# Mutating a nanobody against a Marfavirus NifU domain protein

The target is the NIF system FeS cluster assembly NifU N-terminal domain-containing protein from Marfavirus.

Target sequence: MKTVEIQRHIIAHVQVEVSNGYTQDLMIEVRGSTIFFRSRGKCTECNTMAAKAHAGKAINAAVALIPEMCDYERNEIGRLVLGLI

Starting nanobody, numbered sequentially along the chain: QVQLVESGGGLVQAGGSLRLSCAVSGRTSSTYTVGWFRQAPGKEREFVATIYWGRSISLYADSVKGRFTISRDTAKNMVFLQMNSLKIEDTALYYCAVSTDEDILGAIEEDQYDYWGQGTQVTVSS

A model of the two together, with the target as the first chain:
């Protein structure tokens, strides 16, 4: 008999500041070994193991959706993703 | 010293709504994070939602996505959990908690929270 592990699935809603004081909504969803990034109908992803090895993988996936994201927000997204996985 | 008082729990029919409140008081002059956790009978306490003070970041467990909304009133040091489309599975004792670690992001674990309320019961009936 195998013990079933309960996996945690977390959804983060982030309002990302872009130039001129505007914000864009970003959703980050961790499902299994995949991290999904969503903004205004577009989706990108990266692997959790890749993000653990190099937070830039997660940052690049988010930047692909919101290229005008400033360096501060990019760093915060990387920190948030690492806290979720 | 941070003190937390939850309110707003009660009995509600499935599909209904409740709004939980968490009043945060005590000596704090810095940003902090408020989270909601819940414990159903016979289960371990689980993460529900977190909101960061001073940032536009909120986190949700997948089980409550689209149904629950965490919000704050910074002038009154209040945090709210609006619970819509309630299900029988949402029945639990709901706790608010505070982390005073200004650098923490992704605060989804119980051991990341320093202060806890006593809980408010939410019971969802069919």
């Amino acid at each position: 008999m195998k013990t079933v592990e309960i996996q945690r699935h977390i959804i983060a809603h982030v309002q990302v500041e872009v130039s001129n004081g505007y914000t864009q909504d970003l959703m980050i969803e961790v499902r299994g070994s995949t991290i999904f990034f969503r903004s205004r109908g577009k989706c990108t992803e990266c692997n959790t193991m890749a993000a653990k090895a190099h937070a830039g993988k997660a940052i690049n996936a988010a930047v692909a959706l919101i290229p005008e994201m400033c360096d501060y927000e990019r760093n915060e997204i990387g920190r948030l993703v690492l806290g979720l996985i | 010293q941070v003190q937390l008082v939850e309110s707003g729990g009660g009995l509600v029919q499935a599909g209904g709504s409740l709004r939980l409140s968490c009043a945060v008081s005590g000596r704090t002059s810095s940003t902090y994070t408020v989270g909601w956790f819940r414990q159903a009978p016979g289960k371990e306490r689980e993460f529900v939602a977190t909101i960061y003070w001073g940032r536009s970041i909120s986190l949700y467990a997948d089980s409550v996505k689209g149904r629950f909304t965490i919000s704050r009133d910074t002038a009154k040091n209040m945090v709210f959990l609006q619970m819509n489309s309630l299900k029988i599975e949402d029945t639990a004792l709901y706790y608010c908690a505070v982390s005073t670690d200004e650098d923490i992001l992704g605060a989804i674990e119980e051991d990341q929270y320093d202060y806890w309320g006593q809980g408010t019961q939410v019971t969802v009936s069919s």

All structures and binding outcomes here are predictions from modeled interfaces, not measurements.

## Step 1: p.Asp103Glu

What does lengthening this acidic CDR3 residue do?

Prediction: Binding is essentially unchanged, so the starting design remains the running best. Asp103 hydrogen-bonds to target Arg79 through a backbone atom, whereas Glu103 only grazes it. That bond appears dispensable.

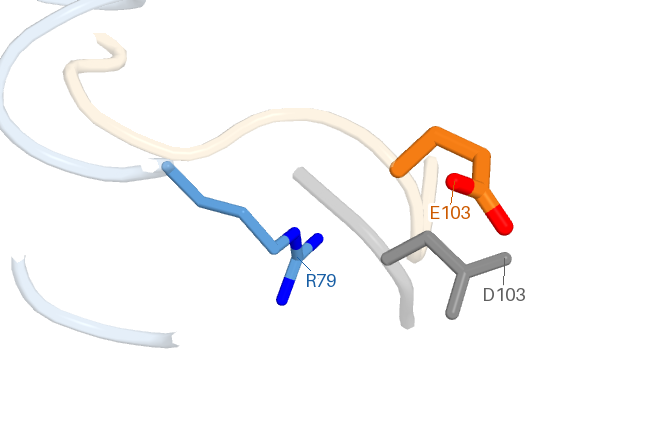
p.Asp103Glu beside target Arg79, with the old side chain gray, the new one orange and target residues blue. In every panel, a dashed line is a polar contact in that particular model; the discussion ignores those that don't recur across predictions.

## Step 2: p.Leu105Trp

How does tryptophan fare at this CDR3 position?

Prediction: The variant is a poorer predicted binder and is dropped. Leu105 rests against Arg79 and Leu80 in a target helix. Trp105 cannot be reliably placed, so crowding by its large ring is only a possibility.

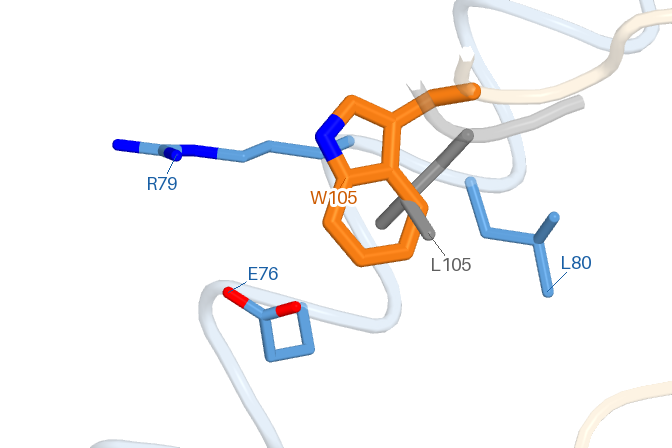
p.Leu105Trp with target Glu76, Arg79 and Leu80.

## Step 3: p.Arg55Met, p.Ser58Met and p.Gly106Ala

What follows from two methionines in CDR2 and an alanine in CDR3?

Prediction: Predicted affinity rises sharply, making this the running best. Met55 trades arginine's salt bridge with target Glu76 for packing against Val14, Val16, Glu73 and Glu76. Met58 keeps serine's backbone bond to target His13 and adds packing against His13 and Gln15. Ala106 settles against target Gly83 and Leu84, which glycine only brushed.

More buried nonpolar surface may explain the gain, though no single mutation can take the credit.

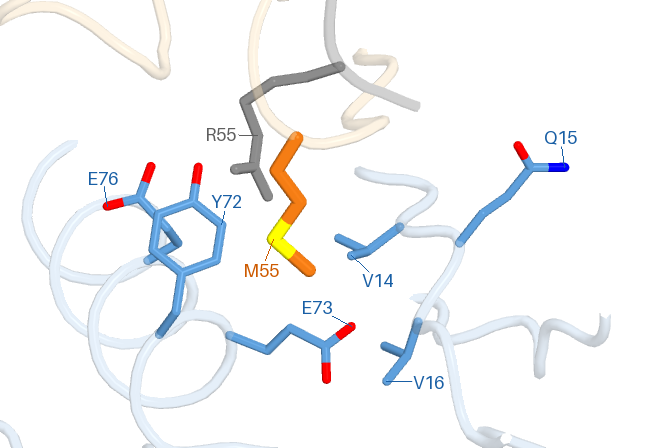
p.Arg55Met with target Val14, Gln15, Val16, Tyr72, Glu73 and Glu76.

## Step 4: p.Ile108Leu

What happens when this CDR3 isoleucine becomes its isomer?

Prediction: The change is predicted to impair binding severely and is discarded. Leu108 retains contact with target Ile10 and adds a backbone bond to Arg8, but binder Ala106 loses target Gly83 and Leu84. Different branching may reposition the loop.

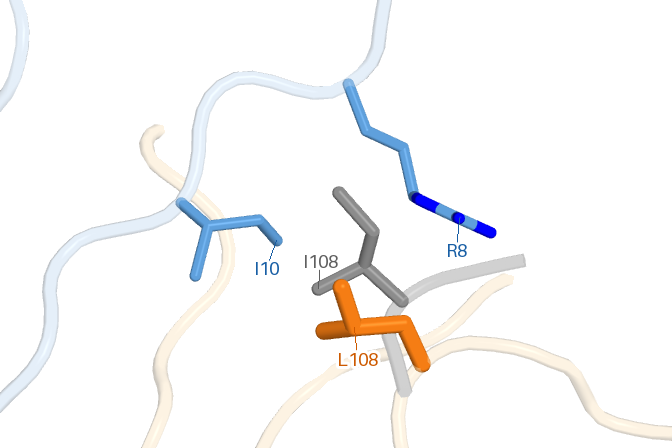
p.Ile108Leu with target Arg8 and Ile10.

## Step 5: p.Met58Ile

What is the effect of a branched side chain here in CDR2?

Prediction: Predicted affinity falls steeply, and Met58 stays. Methionine lies against target His13 and Gln15, while isoleucine has no dependable modeled position. A long, flexible chain may suit this strand surface better.

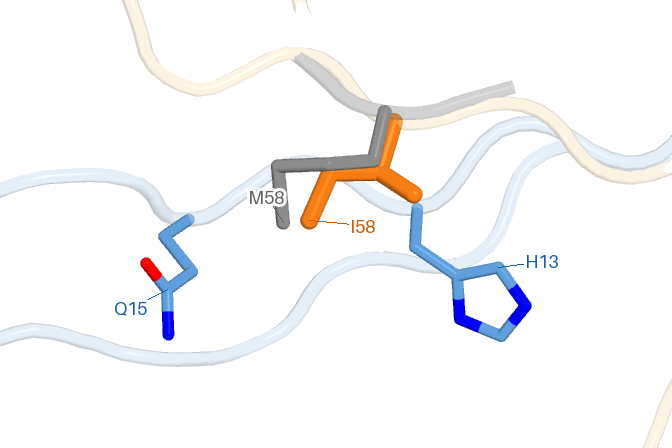
p.Met58Ile with target His13 and Gln15.

## Step 6: p.Ser56Asn, p.Glu102Val and p.Ile108Met

How do one CDR2 and two CDR3 mutations combine?

Prediction: The predicted effect is strongly negative, and none is kept. Previously, Ser56 hydrogen-bonds to target Gln15, Glu102 makes a backbone bond to Arg79, and Ile108 touches Ile10. The replacements' positions are too uncertain to reveal a cause.

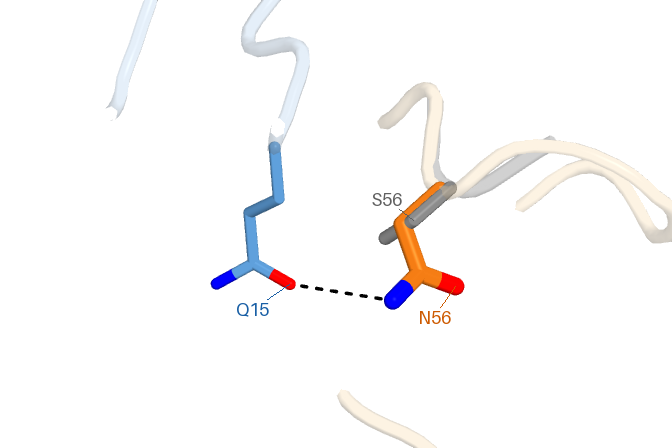
p.Ser56Asn with target Gln15.

## Step 7: p.Ala107Pro

What does proline do at this point in CDR3?

Prediction: This is a better predicted binder and becomes the running best. Neither residue holds a steady target contact. Binder Tyr52 gains contact with target Glu76, and Gly54 bonds to Tyr72, while framework Tyr60 and Asp62 lose backbone bonds to target Ile11 and His9. Proline may stiffen the loop favorably, but the contacts leave the reason open.

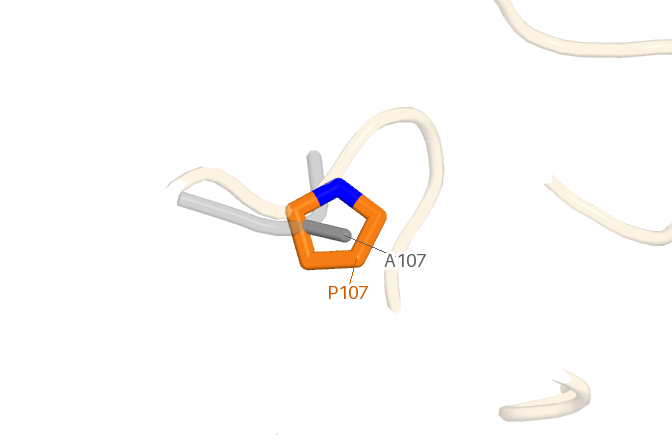
p.Ala107Pro, with no target residue close enough to draw.

## Step 8: p.Thr33Ala

What comes of shortening this CDR1 side chain?

Prediction: The mutation is predicted to improve binding greatly and joins the running best. Neither threonine nor alanine steadily touches the target, but the nanobody shifts. Binder Phe47 meets target Ile10, Met55 meets Tyr72, and Leu59 meets Leu80, while the Tyr52 and Gly54 contacts from step 7 disappear. The smaller residue probably acts indirectly, by allowing a different fit.

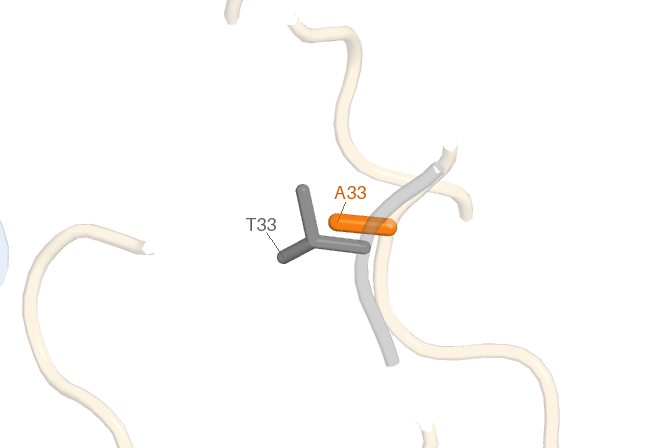
p.Thr33Ala, with no target residue near enough to show.

## Step 9: p.Leu105Ile

How does moving the branch point of this CDR3 residue affect binding?

Prediction: The variant is a much poorer predicted binder, so leucine stays. Leu105 spans target Arg79, Leu82 and Gly83. Isoleucine misses Leu82, and binder Leu59 loses target Leu80. Shape seems to matter beyond hydrophobicity.

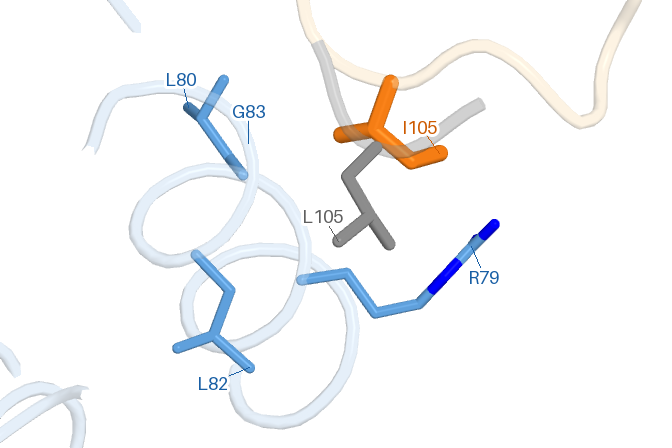
p.Leu105Ile with target Arg79, Leu80, Leu82 and Gly83.

## Step 10: p.Tyr52Leu

What happens when leucine replaces this CDR2 aromatic?

Prediction: Predicted affinity falls sharply, and tyrosine is retained. Tyr52 only skims target Leu80, and Leu52 makes no lasting contact. Yet binder Leu59 loses target Leu80, Glu102 loses Arg79, and Leu105 loses Leu82. Tyrosine may brace the surrounding loops.

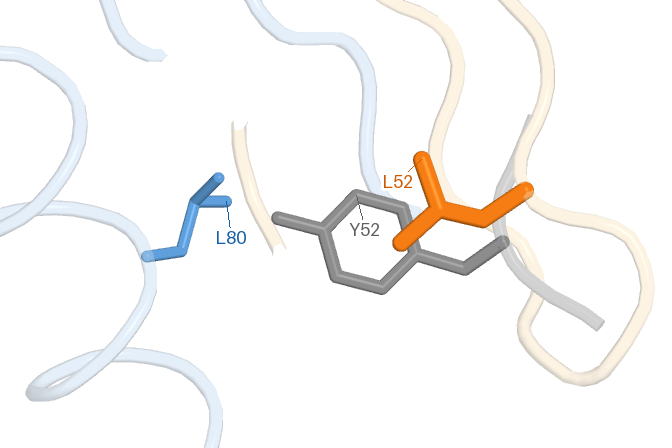
p.Tyr52Leu with target Leu80.

## Step 11: p.Leu59Phe, p.Asp103Leu and p.Ala106Thr

How does this combination across CDR2 and CDR3 fare?

Prediction: It is predicted to impair binding markedly and is set aside. Phe59 keeps leucine's target partners, Ile10, Ala12 and Leu80. Leu103 loses aspartate's faint contact with Arg79, and Thr106 touches Leu84 instead of Gly83. Binder Phe47 and Met55 also lose contacts. Added bulk may disturb the fit, but the culprit is unclear.

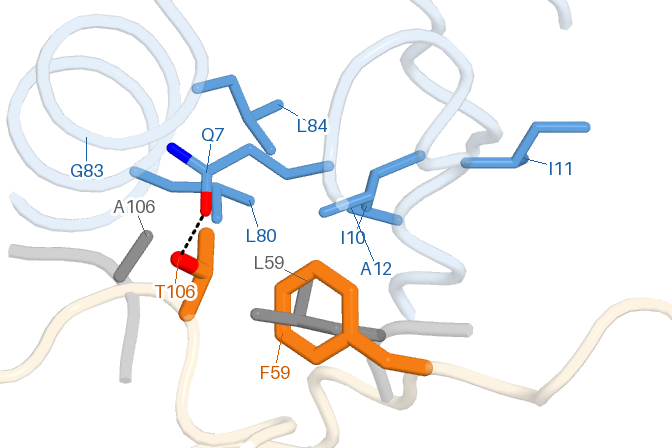
p.Leu59Phe and p.Ala106Thr with target residues including Ile10, Ala12, Leu80, Gly83 and Leu84.

## Step 12: p.Tyr32Ile, p.Asp103Leu and p.Ala106Ser

What results from these changes in CDR1 and CDR3?

Prediction: The predicted effect is heavily negative, leaving the running best unchanged. Ile32 cannot make tyrosine's hydrogen bond to target Arg79, and the more polar Ser106 loses Gly83. Leu103 now leans on Arg79, but binder Glu102 and Leu105 let go of it. The disruption around Arg79 may contribute.

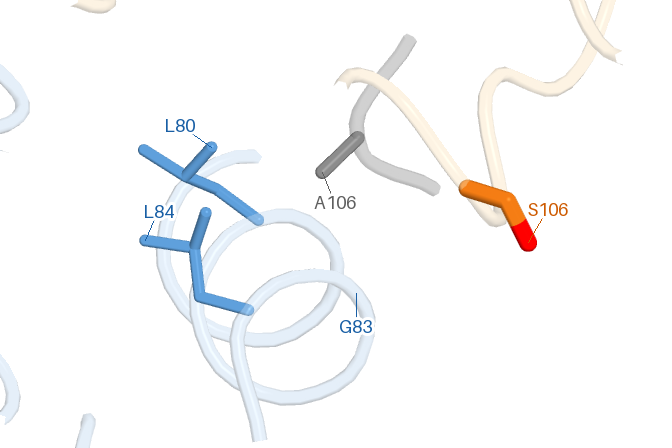
p.Ala106Ser with target Leu80, Gly83 and Leu84.

## Step 13: p.Tyr52Arg, p.Met58Ser and p.Gly106's return, p.Ala106Gly

What if CDR2 gains an arginine while positions 58 and 106 revert?

Prediction: Predicted affinity falls a long way, and the set is dropped. Arg52 finds no steady partner. Ser58 keeps the backbone bond to target His13 but loses methionine's packing, and Gly106 loses Gly83. This fits the packing explanation in step 3, though Arg52 could also be responsible.

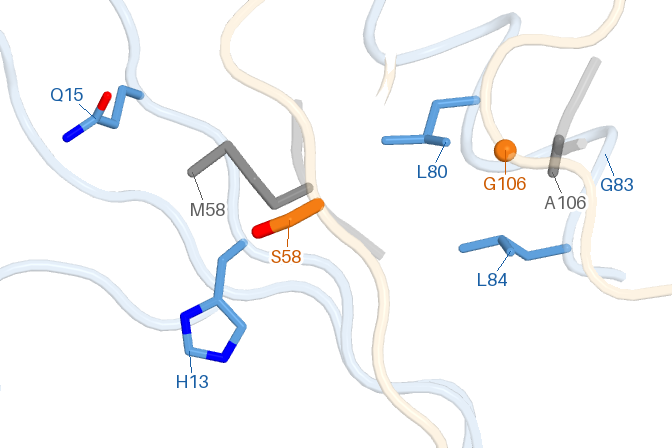
p.Met58Ser and p.Ala106Gly with target His13, Gln15, Leu80, Gly83 and Leu84.

## Step 14: p.Tyr52Ile, p.Met58Phe and p.Leu59Arg

How does CDR2 respond to these three mutations?

Prediction: The result is a far poorer predicted binder and is not kept. None of the new residues is placed reliably. Arg59 would bring charge to leucine's nonpolar site among target Ile10, Ala12 and Leu80, a plausible but unproven cause.

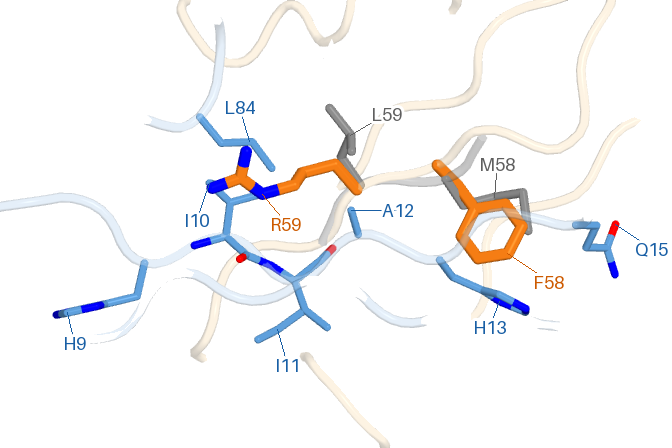
p.Met58Phe and p.Leu59Arg laid onto the earlier design's pose, with target residues including Ile10, Ala12, His13 and Gln15.

## Step 15: p.Leu105Arg

What does a positive charge do at this CDR3 site?

Prediction: Arginine is predicted to impair binding substantially, and Leu105 remains. Arg105 loses target Arg79 and only grazes Leu82 and Gly83. Binder Glu102 also loses its Arg79 bond. Charge repulsion may compound the shape mismatch suggested by tryptophan and isoleucine.

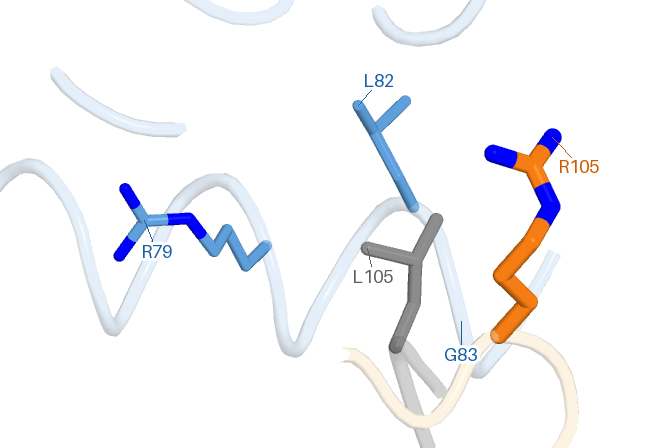
p.Leu105Arg with target Arg79, Leu82 and Gly83.

## Step 16: p.Tyr52Phe, p.Ile104Leu and p.Leu105Ile

How do three conservative mutations in CDR2 and CDR3 add up?

Prediction: The predicted effect is sharply negative, so none carries forward. Phe52 loses its slight touch on target Leu80, Leu104 loses isoleucine's backbone bond to Arg79, and Ile105 again misses Leu82. Binder Met55 leaves target Tyr72, Glu73 and Glu76. Since p.Leu105Ile is unfavorable alone, the other two cannot be judged.

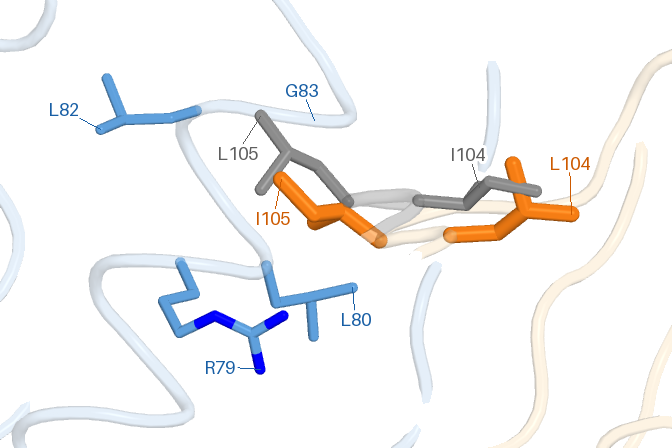
p.Leu105Ile and p.Ile104Leu with target Arg79, Leu80, Leu82 and Gly83.

## Step 17: p.Asp103Pro

What does proline do at this CDR3 position?

Prediction: Predicted affinity falls steeply, and Asp103 stays. Aspartate only brushes target Arg79, but with proline, binder Glu102 loses its Arg79 bond and Leu105 loses Arg79 and Leu82. As glutamate is tolerated in step 1, backbone restriction or lost negative charge could be responsible.

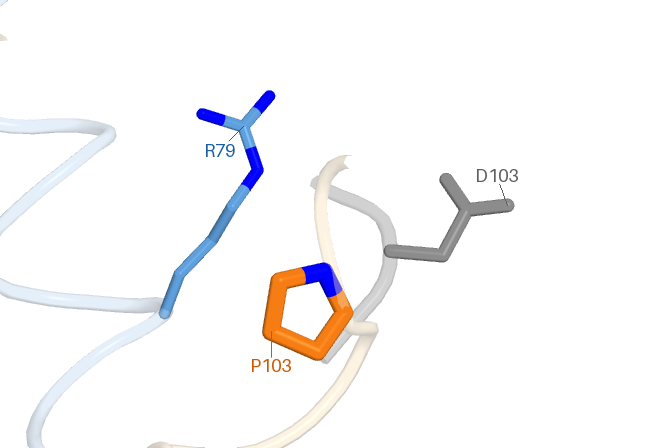
p.Asp103Pro with target Arg79.

## The resulting design

The overall best comes from step 8 and carries p.Thr33Ala, p.Arg55Met, p.Ser58Met, p.Gly106Ala and p.Ala107Pro. It is a far better predicted binder than the start, with a confidently modeled interface.

Final sequence: QVQLVESGGGLVQAGGSLRLSCAVSGRTSSTYAVGWFRQAPGKEREFVATIYWGMSIMLYADSVKGRFTISRDTAKNMVFLQMNSLKIEDTALYYCAVSTDEDILAPIEEDQYDYWGQGTQVTVSS

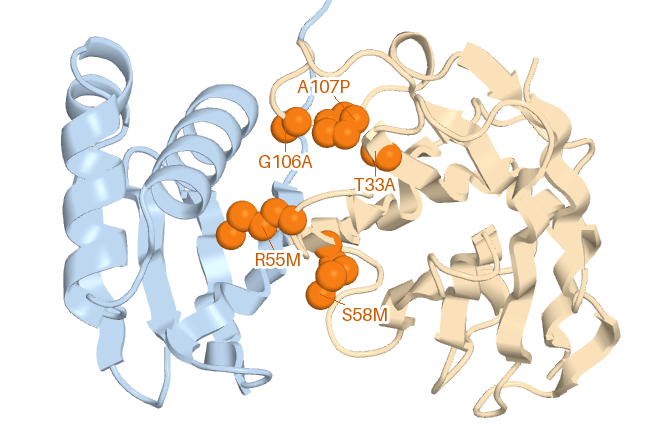
The whole final complex, target pale blue and binder pale orange, with side chains that differ from the start as orange spheres.

## What this target wants from a binder

The predictions favor backbone pairing along the target strand, with binder Ser56, Met58, Tyr60 and Asp62 bonding to Gln15, His13, Ile11 and His9, respectively. Nonpolar side chains surround this pairing: binder Phe47, Leu59 and Ile108 against target Ile10, Ile57 against Val14, and flexible Met58 against His13 and Gln15. Binder Lys65 and Glu109 add salt bridges to target Glu29 and Arg8.

On the helical surface, they favor binder Met55 beside target Tyr72, Glu73 and Glu76, leucine at 105 across Arg79, Leu82 and Gly83, and a small alanine at 106. Binder Tyr32, Glu102 and Ile104 hydrogen-bond to target Arg79. With little or no direct contact, Ala33, Tyr52 and Pro107 appear to support the binder's fit.

The predictions argue against tryptophan, isoleucine or arginine at binder position 105, proline at 103, isoleucine at 58, and leucine at 52 or 108. Even swapping one hydrophobic isomer for another can sharply lower predicted affinity.